Swapping side chains on a minibinder for a plant leucine-rich repeat protein

The target is a leucine-rich repeat-containing N-terminal plant-type domain-containing protein from Acereae.

Target sequence: MGSSWSFFTFMNLCFLFFFLQLTASSSRKPLCHEVEHYALIQFKESLFIDKSWVQLGISNDPSAYCKTALWNLEENSDCCSWDGVECNEETGYVIKLDLSSSCLYGSINSTSTLFHLVHLQWLSLAHNDFNDSKIPSGIMNLSRLLHLNLSISHFSGQIPPEMLELSNLEFLDLSHNSLQG

Starting minibinder sequence: DDAESFTVTFTVVDDDTARATITDPDGDTYTVDIDRSDASDTSSFQSLLAKAIVRPLLLQLRQLADDDLVITDLSVQNKDGVIVVRLSLRRA

Modelled complex:
């Protein structure tokens, strides 16, 4: 049979067609999920922006700026494109929130919508002013965290026992607050 | 001004062994080798080591729950393949 070459060609085309279908179906980039968009906006609205130390040049971080100031402008409702926000490219869930040195002032408690971002793997609120807030027990909801930085942010009180629920942490920094064990 | 500071660094010596170097407040160093016995193949040894340190560290701080002690430094970090743990306490 002289068709063994044709059989190999047919098999190769079938694999190529199947592979192309897989890559084509995965080419759409998911947008920010509505629940997380709302959570980020409510978190932003729960805090104040204190530009004084950026405007006065008091910050020691040259990359410091008020990242949340441009969130949810009418032309940019996709939270995955916002400053300090990174999403999983396949699912569209928020996996990283970097608000280090972001001019944030105010209190955080366990009702914060920050703790609705249950897909977070990376969180920094370092170098802000949380006005002697305790670290809220709601932190336990972020069970996928690998990285948590709350340093230099005016946290106070005891480290909540709910921190023990963060079994995936491989980076932790709570330095330079007023915390007790 | 009475802060007590400890630094522990963890260096991977080989696929199954890490070395802990403890620096006490006087600057004296001590070493202990730690064998990897049940690590998963899907994670780096450094990642597994960091995850294994955080929970016992937090548990120890809860056991020390002393109203007079304030935490000035508390971190677990991977610096260029070395896991560095810092803990500094001062009496209020």
């Amino acid at each position: 049979m002289g068709s063994s070459w044709s059989f190999f060609t047919f098999m190769n085309l079938c694999f190529l067609f199947f592979f192309l279908q897989l890559t084509a179906s995965s080419s759409r980039k998911p947008l920010c999920h509505e629940v997380e968009h709302y959570a980020l906006i409510q978190f932003k609205e729960s805090l104040f922006i204190d530009k004084s130390w950026v405007q006065l040049g008091i910050s020691n971080d040259p990359s410091a700026y008020c990242k949340t100031a441009l969130w949810n402008l009418e032309e940019n409702s996709d939270c995955c494109s916002w400053d300090g926000v990174e999403c999983n490219e396949e699912t569209g869930y928020v996996i990283k929130l970097d608000l280090s040195s972001s001019c944030l002032y105010g209190s955080i408690n366990s009702t914060s919508t920050l703790f609705h971002l249950v897909h977070l793997q990376w969180l920094s609120l370092a170098h802000n002013d949380f006005n002697d807030s305790k670290i809220p027990s709601g932190i336990m909801n972020l069970s996928r965290l690998l990285h948590l930085n709350l340093s230099i942010s005016h946290f106070s009180g005891q480290i909540p026992p709910e921190m023990l629920e963060l079994s995936n942490l491989e980076f932790l920094d709570l330095s330079h607050n007023s915390l007790q064990g | 001004d009475d802060a007590e500071s400890f630094t522990v660094t963890f260096t991977v010596v080989d696929d199954d062994t890490a070395r802990a170097t403890i620096t006490d407040p006087d600057g004296d160093t001590y070493t202990v080798d730690i064998d990897r016995s049940d690590a998963s193949d899907t994670s780096s040894f450094q990642s597994l080591l960091a995850k294994a340190i955080v929970r016992p560290l937090l548990l120890q701080l809860r056991q020390l729950a002393d109203d007079d002690l304030v935490i000035t430094d508390l971190s677990v970090q991977n610096k260029d393949g070395v896991i560095v743990v810092r803990l500094s306490l001062r009496r209020a």

Every structure and binding outcome here is a computed prediction, and none has been measured in an experiment.

What would you expect Lys51Gly + Thr72Val to do to binding? In the starting design, our first parent, Lys51 sits on the binder's helix against target Asn168 and Glu170, while Thr72, on a strand, pairs its backbone with target His176. The prediction is much weaker binding, with no reliable placement of the binder. Glycine removes a contacting side chain and may loosen the helix, though this trial cannot separate the swaps.

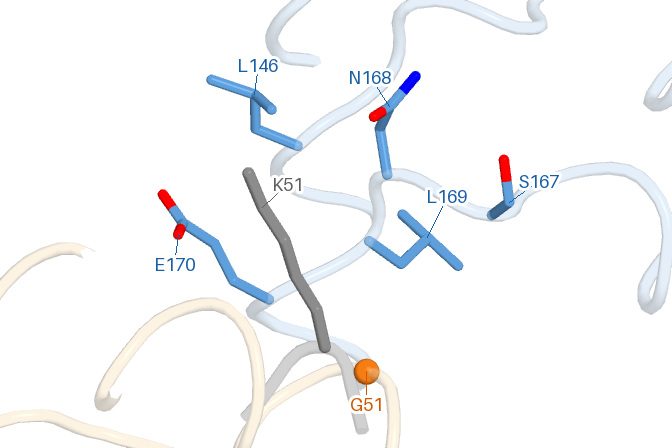
Lys51Gly is laid onto the parent's pose near target Asn168 and Glu170, with the old side chain gray, the new one orange and target residues blue. The close-ups each come from a single predicted structure, whose polar contacts are dashed; only those that persist from model to model count as bonds in the text.

Is Leu59Tyr + Asp67Glu + Ile71Val + Ser75Gly a stronger binder? Binder Leu59 touches target Leu164, and the backbone of loop residue Asp67 bonds to target Gln180. On the strand, Ile71 meets target Leu179 and Gln180, and Ser75 meets target Asp173. No, it is predicted to be far weaker, and its pose is uncertain. Lost bulk at 71 or a floppier strand at 75 could be responsible.

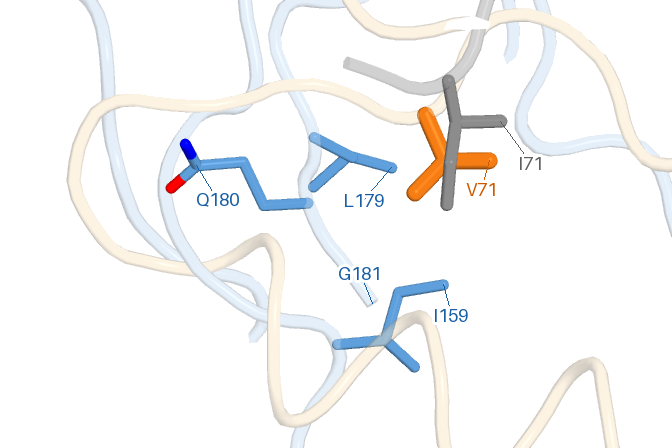
Ile71Val is overlaid on the parent's pose beside target Ile159, Leu179 and Gln180.

What is the verdict on Lys51Arg, which replaces the helix lysine lying against target Asn168 and Glu170? It is predicted to be neutral, so the parent stays. Arginine keeps both contacts and adds a salt bridge to Glu170, while binder Val70 loses touch with target Ser178. The charge pair may gain little because water competes for both partners.

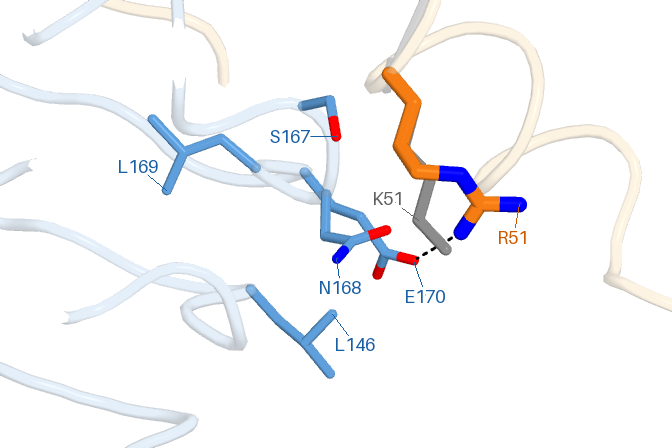
Lys51Arg is shown with target Asn168, Leu169 and Glu170.

What affinity change is expected for Leu74Pro? On the binder's strand, Leu74 rests against target Leu174, and its backbone hydrogen-bonds to target Leu174 and Ser175. A large decrease is predicted, and no dependable complex emerges. Proline lacks a backbone amide hydrogen and fits strands poorly, so it probably disrupts the pairing between the chains.

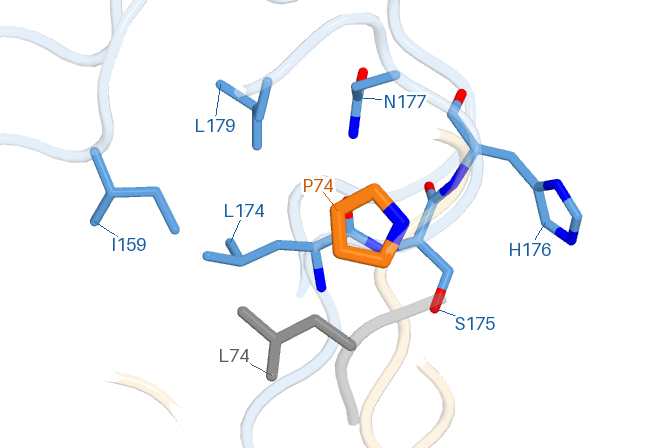
Leu74Pro is placed on the parent's pose near target Leu174 and Ser175.

Does Asp67Tyr + Val76Thr improve the fit? Both original residues bind through their backbones, Asp67 to target Gln180 and Val76 to target Leu172. No, modelled binding worsens sharply, leaving the pose unresolved. Threonine has valine's shape but may bring an unwelcome hydroxyl near the target's leucine. The tyrosine could also disturb the binder's loop.

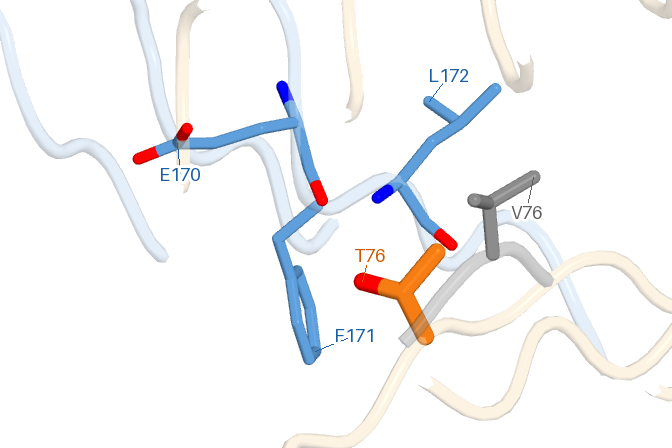
Val76Thr is laid onto the parent's pose beside target Glu170, Phe171 and Leu172.

How would you expect Ala50Glu + Lys51Phe + Val54Met + Leu74Trp to affect binding? Binder Ala50, Lys51 and Val54 cover target Asn168 through Glu170, and Leu74 lies on target Leu174. The swaps are predicted to weaken it greatly. There is no trustworthy pose to inspect, but the new glutamate might repel target Glu170, and the larger hydrophobic groups might crowd the interface.

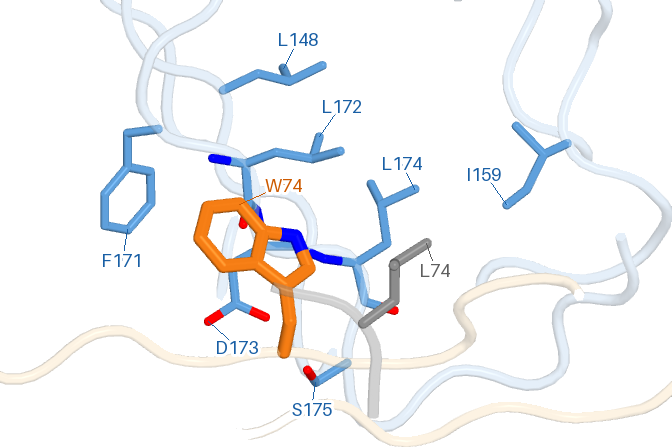
Leu74Trp is overlaid on the parent's pose among target Ile159, Leu172 and Leu174.

Does Lys51Tyr + Ile71Asn make a stronger binder? Lys51 contacts target Asn168 and Glu170, while Ile71 both packs against target Leu179 and pairs with its backbone. No, predicted binding is far weaker, and the binder's position is uncertain. A polar asparagine is plausibly a poor partner for that leucine, although the tyrosine may share the blame.

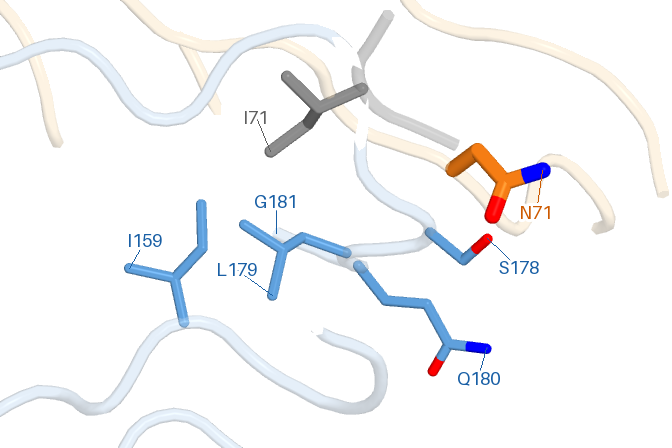
Ile71Asn appears with target Ile159, Leu179 and Gln180.

And the verdict on Lys51Arg + Leu74Met? This trial changes the lysine beside target Glu170 and the leucine on target Leu174. It is strongly detrimental in the prediction, with no settled pose. Since Lys51Arg alone is neutral, suspicion falls on the methionine. Hydrophobicity seems insufficient at binder position 74, where leucine's branched shape may matter.

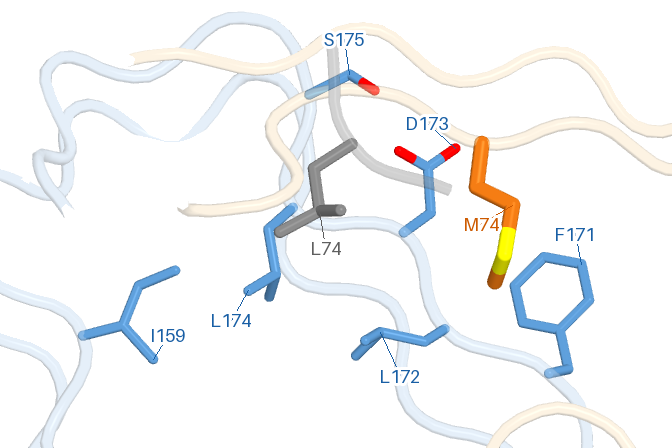
Leu74Met is set on the parent's pose near target Ile159, Leu172 and Leu174.

How should affinity change with Lys51Leu + Asp73Glu + Ser75His + Val76Tyr? Binder Lys51 touches target Asn168 and Glu170, and the three strand residues meet target His176, Asp173 and Leu172, respectively. A decrease is predicted.

The binder shifts, taking Leu51 over to target Met163, Leu164 and Leu172. His75 bonds to target Asp173 and Tyr76 spreads along target Leu169 through Leu172, but Glu73 only grazes target Ser175 and His176. Binder Ser47, Ala50 and Val54 also let go of target Glu170 and Leu169. The new contacts apparently fail to repay those losses.

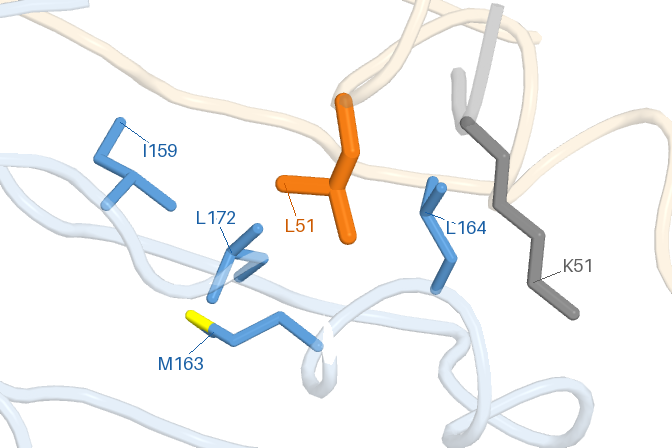
Lys51Leu is shown near target Met163, Leu164 and Leu172, with the parent laid onto the new pose.

Does Ile71Ser + Val76Lys improve complementarity? Ile71 and Val76 pair the binder's strand with the backbones of target Leu179 and Leu172. No, computed binding is much worse, and no convincing arrangement appears. Both swaps put polar groups near target leucines, which probably undermines the packing around those backbone bonds.

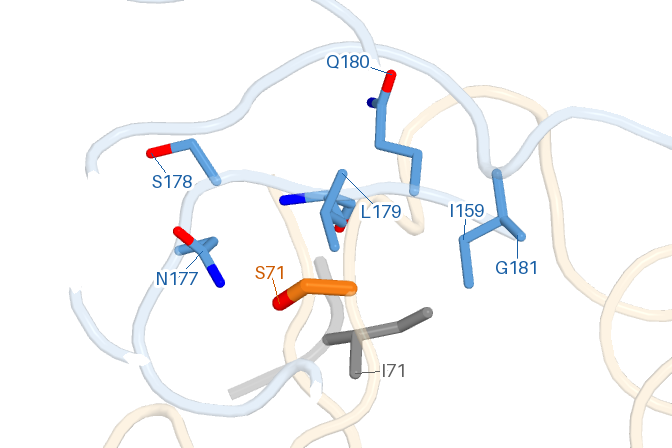
Ile71Ser is overlaid on the parent's pose beside target Ile159, Leu179 and Gln180.

What would you expect from Thr9Ile + Lys51Arg + Val54Ile + Ala65Gln? Binder Thr9, on the first strand, and Ala65, in a loop, make no lasting target contact. Lys51 touches target Asn168 and Glu170, and Val54 touches target Leu169. Binding is predicted to strengthen, and this variant becomes the parent.

Arg51 forms its salt bridge with target Glu170, and Ile54 reaches target Glu170 and Leu172 as well as Leu169. Binder Leu58 trades target Leu164 for Ile159 and Leu172, while binder Arg62 bonds to the backbone of target Ile159. Gln65 only brushes the target, and Ile9 still has no steady contact. Fuller packing from the extra carbon at 54 is an appealing explanation, but that swap is not tested alone.

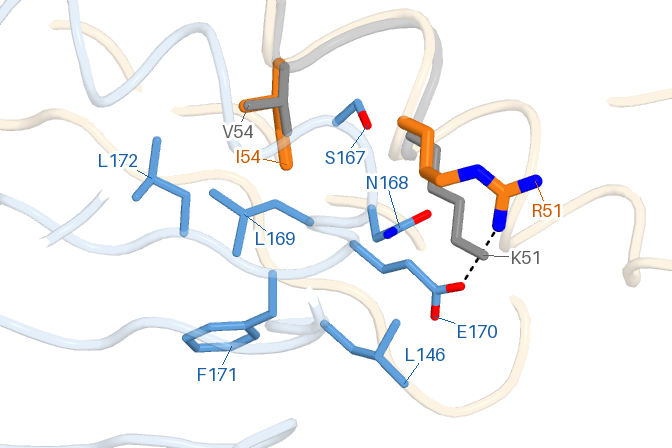
Lys51Arg + Val54Ile is shown with target Asn168, Leu169, Glu170 and Leu172.

Is the Ile71Phe variant a stronger binder? In the new parent, Ile71 still rests on target Leu179 and Gln180. Yes, it is predicted to be stronger, and it takes over as parent. Phenylalanine preserves the backbone bond to Leu179 and extends its reach to target Ile159 and Gly181. Nearby, binder Val70 regains target Ser178, and Thr72 adds a backbone bond to target His176. The ring likely fills hydrophobic space that isoleucine leaves open, consistent with the poor showing of variants carrying valine, asparagine or serine here.

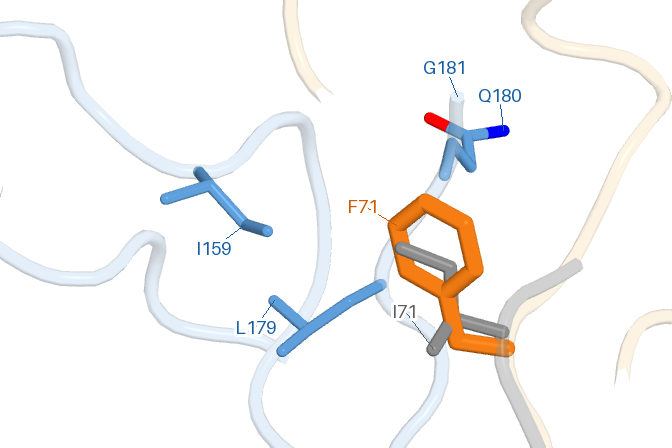
Ile71Phe appears among target Ile159, Leu179, Gln180 and Gly181.

What is the verdict on Leu59Phe + Leu64Met + Leu69Tyr + Val76Ile? On the helix, Leu59 and Leu64 touch target Leu164 and Gly181. On the strand, Leu69 and Val76 pair with the backbones of target Gly181 and Leu172. The set is predicted to be detrimental.

Both backbone pairings survive, Ile76 adds packing against target Leu172, and binder Gln65 gains contacts. However, Met64 hardly reaches target Gly181, binder Arg55 and Leu61 lose packing on target Leu164 and Ile159, and binder Asp67 loses its bond to target Gln180. The added bulk may unsettle neighboring residues.

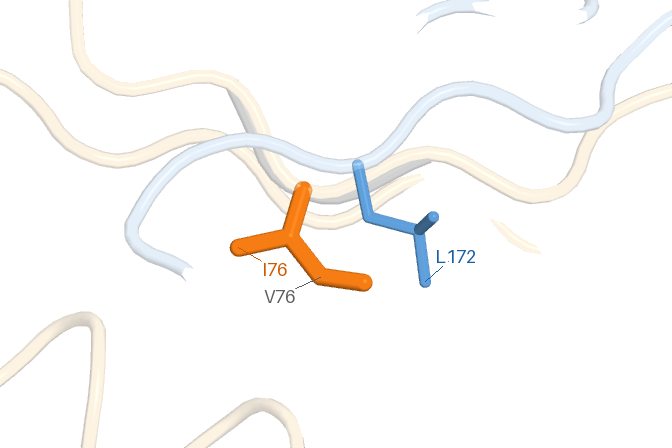
Val76Ile is shown beside target Leu172.

What affinity change would you expect for Ser75Asn, at the strand serine touching target Asp173? The prediction is a decrease. Asparagine keeps that contact and adds a hydrogen bond to target Ser175, but binder Gln77 loses its bond to Asp173. The larger side chain may disturb this polar patch, though the exchange of bonds does not clearly explain the drop.

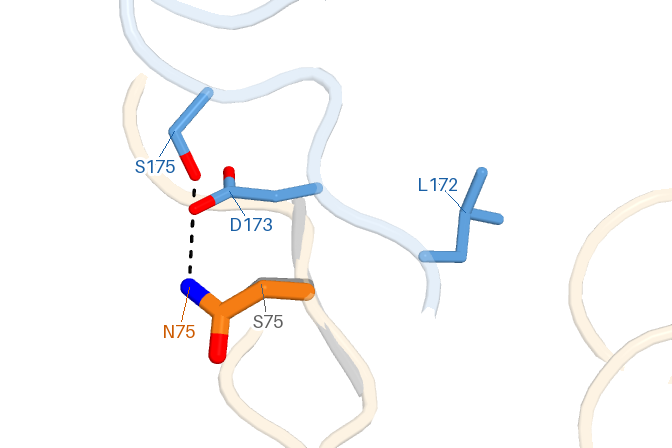
Ser75Asn is shown with target Leu172, Asp173 and Ser175.

Does Thr21Arg + Thr72Val make a better match for the target? Thr21, on the binder's second strand, has no steady target contact, and Thr72 bonds through its backbone to target His176. Yes, predicted binding improves, and both swaps pass into the parent.

Val72 keeps the backbone pairing and Arg21 gains no lasting contact, so the contacts do not explain the gain. Valine favors strands and may steady this one. Its presence here also hints that glycine is the problem in the first trial, although the parents differ.

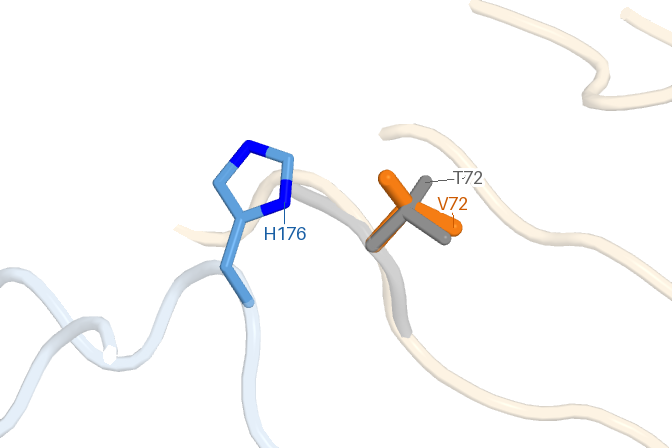
Thr72Val is shown beside target His176, with the previous parent laid onto the new pose.

Does Asp73Ala + Ser75Lys bind more strongly? Binder Asp73 hydrogen-bonds to target His176, and Ser75 lies against target Asp173. No, it is modelled as weaker. Lys75 gains a salt bridge to Asp173 and touches target Phe171, but alanine cannot keep the His176 bond, and binder Asn78 loses its bond to the backbone of target Glu170. Those losses seem to outweigh the new charge pair.

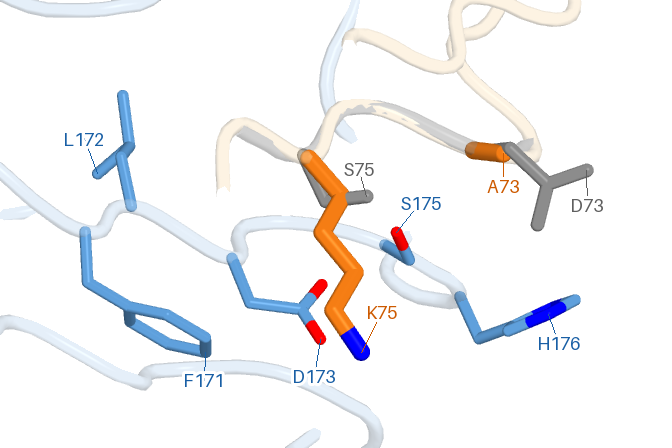
Asp73Ala + Ser75Lys appears with target Phe171, Asp173, Ser175 and His176.

What might Ser47Arg + Lys79Glu do to binding? Helix residue Ser47 hydrogen-bonds to target Glu170, while strand residue Lys79 has no persistent target contact. The prediction is a severe weakening, so the parent stays. Arg47 forms a salt bridge with Glu170 and binder Asp66 pairs with target Gly181, yet binder Ile54 loses target Phe171 and binder Asn78 loses its bond to Glu170. Arginine may crowd this spot, or the new glutamate may repel the target's.

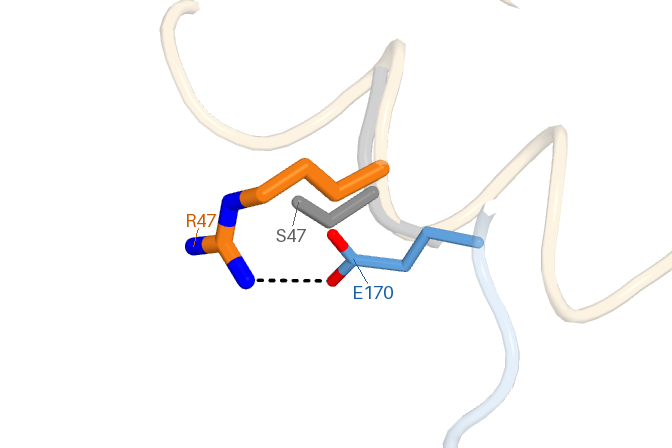
Ser47Arg is shown beside target Glu170.

The best design overall carries Thr9Ile + Thr21Arg + Lys51Arg + Val54Ile + Ala65Gln + Ile71Phe + Thr72Val. It is predicted to bind far better than the starting design, with a confidently modelled interface.

Final sequence: DDAESFTVIFTVVDDDTARARITDPDGDTYTVDIDRSDASDTSSFQSLLARAIIRPLLLQLRQLQDDDLVFVDLSVQNKDGVIVVRLSLRRA

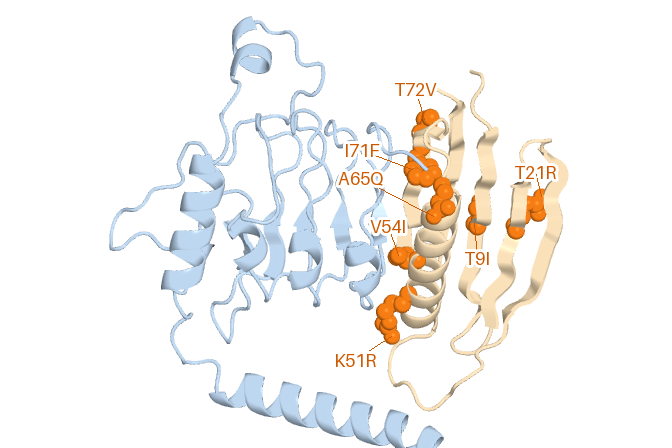
The whole final complex shows the target in pale blue and the binder in pale orange, with side chains that differ from the start as orange spheres.

The predictions favor a binder that lays a strand along the target, with positions 69, 71, 72, 74 and 76 pairing backbone to backbone with target Gly181, Leu179, His176, Leu174 and Leu172. Phenylalanine at binder position 71 is the only swap shown to help alone, and leucine is preferred at 74. Valines at 72 and 76, aspartate at 73 and a small serine at 75 complete the favored pattern, though the evidence for the first three comes from combined swaps.

On the binder's helix, the favored design sets hydrophobic Ile54, Leu58, Leu59 and Leu61 against target Ile159, Met163, Leu164, Leu169 and Leu172. Small Ser47 and Ala50 and a long, positive residue at 51 surround target Glu170, while binder Arg55 and Arg62 bond to the target's backbone.

The predictions argue against proline in the pairing strand, smaller or polar residues at 71, replacements for Leu74, and several bulky additions at once. They also give little reason to chase salt bridges, particularly at the cost of existing packing and hydrogen bonds.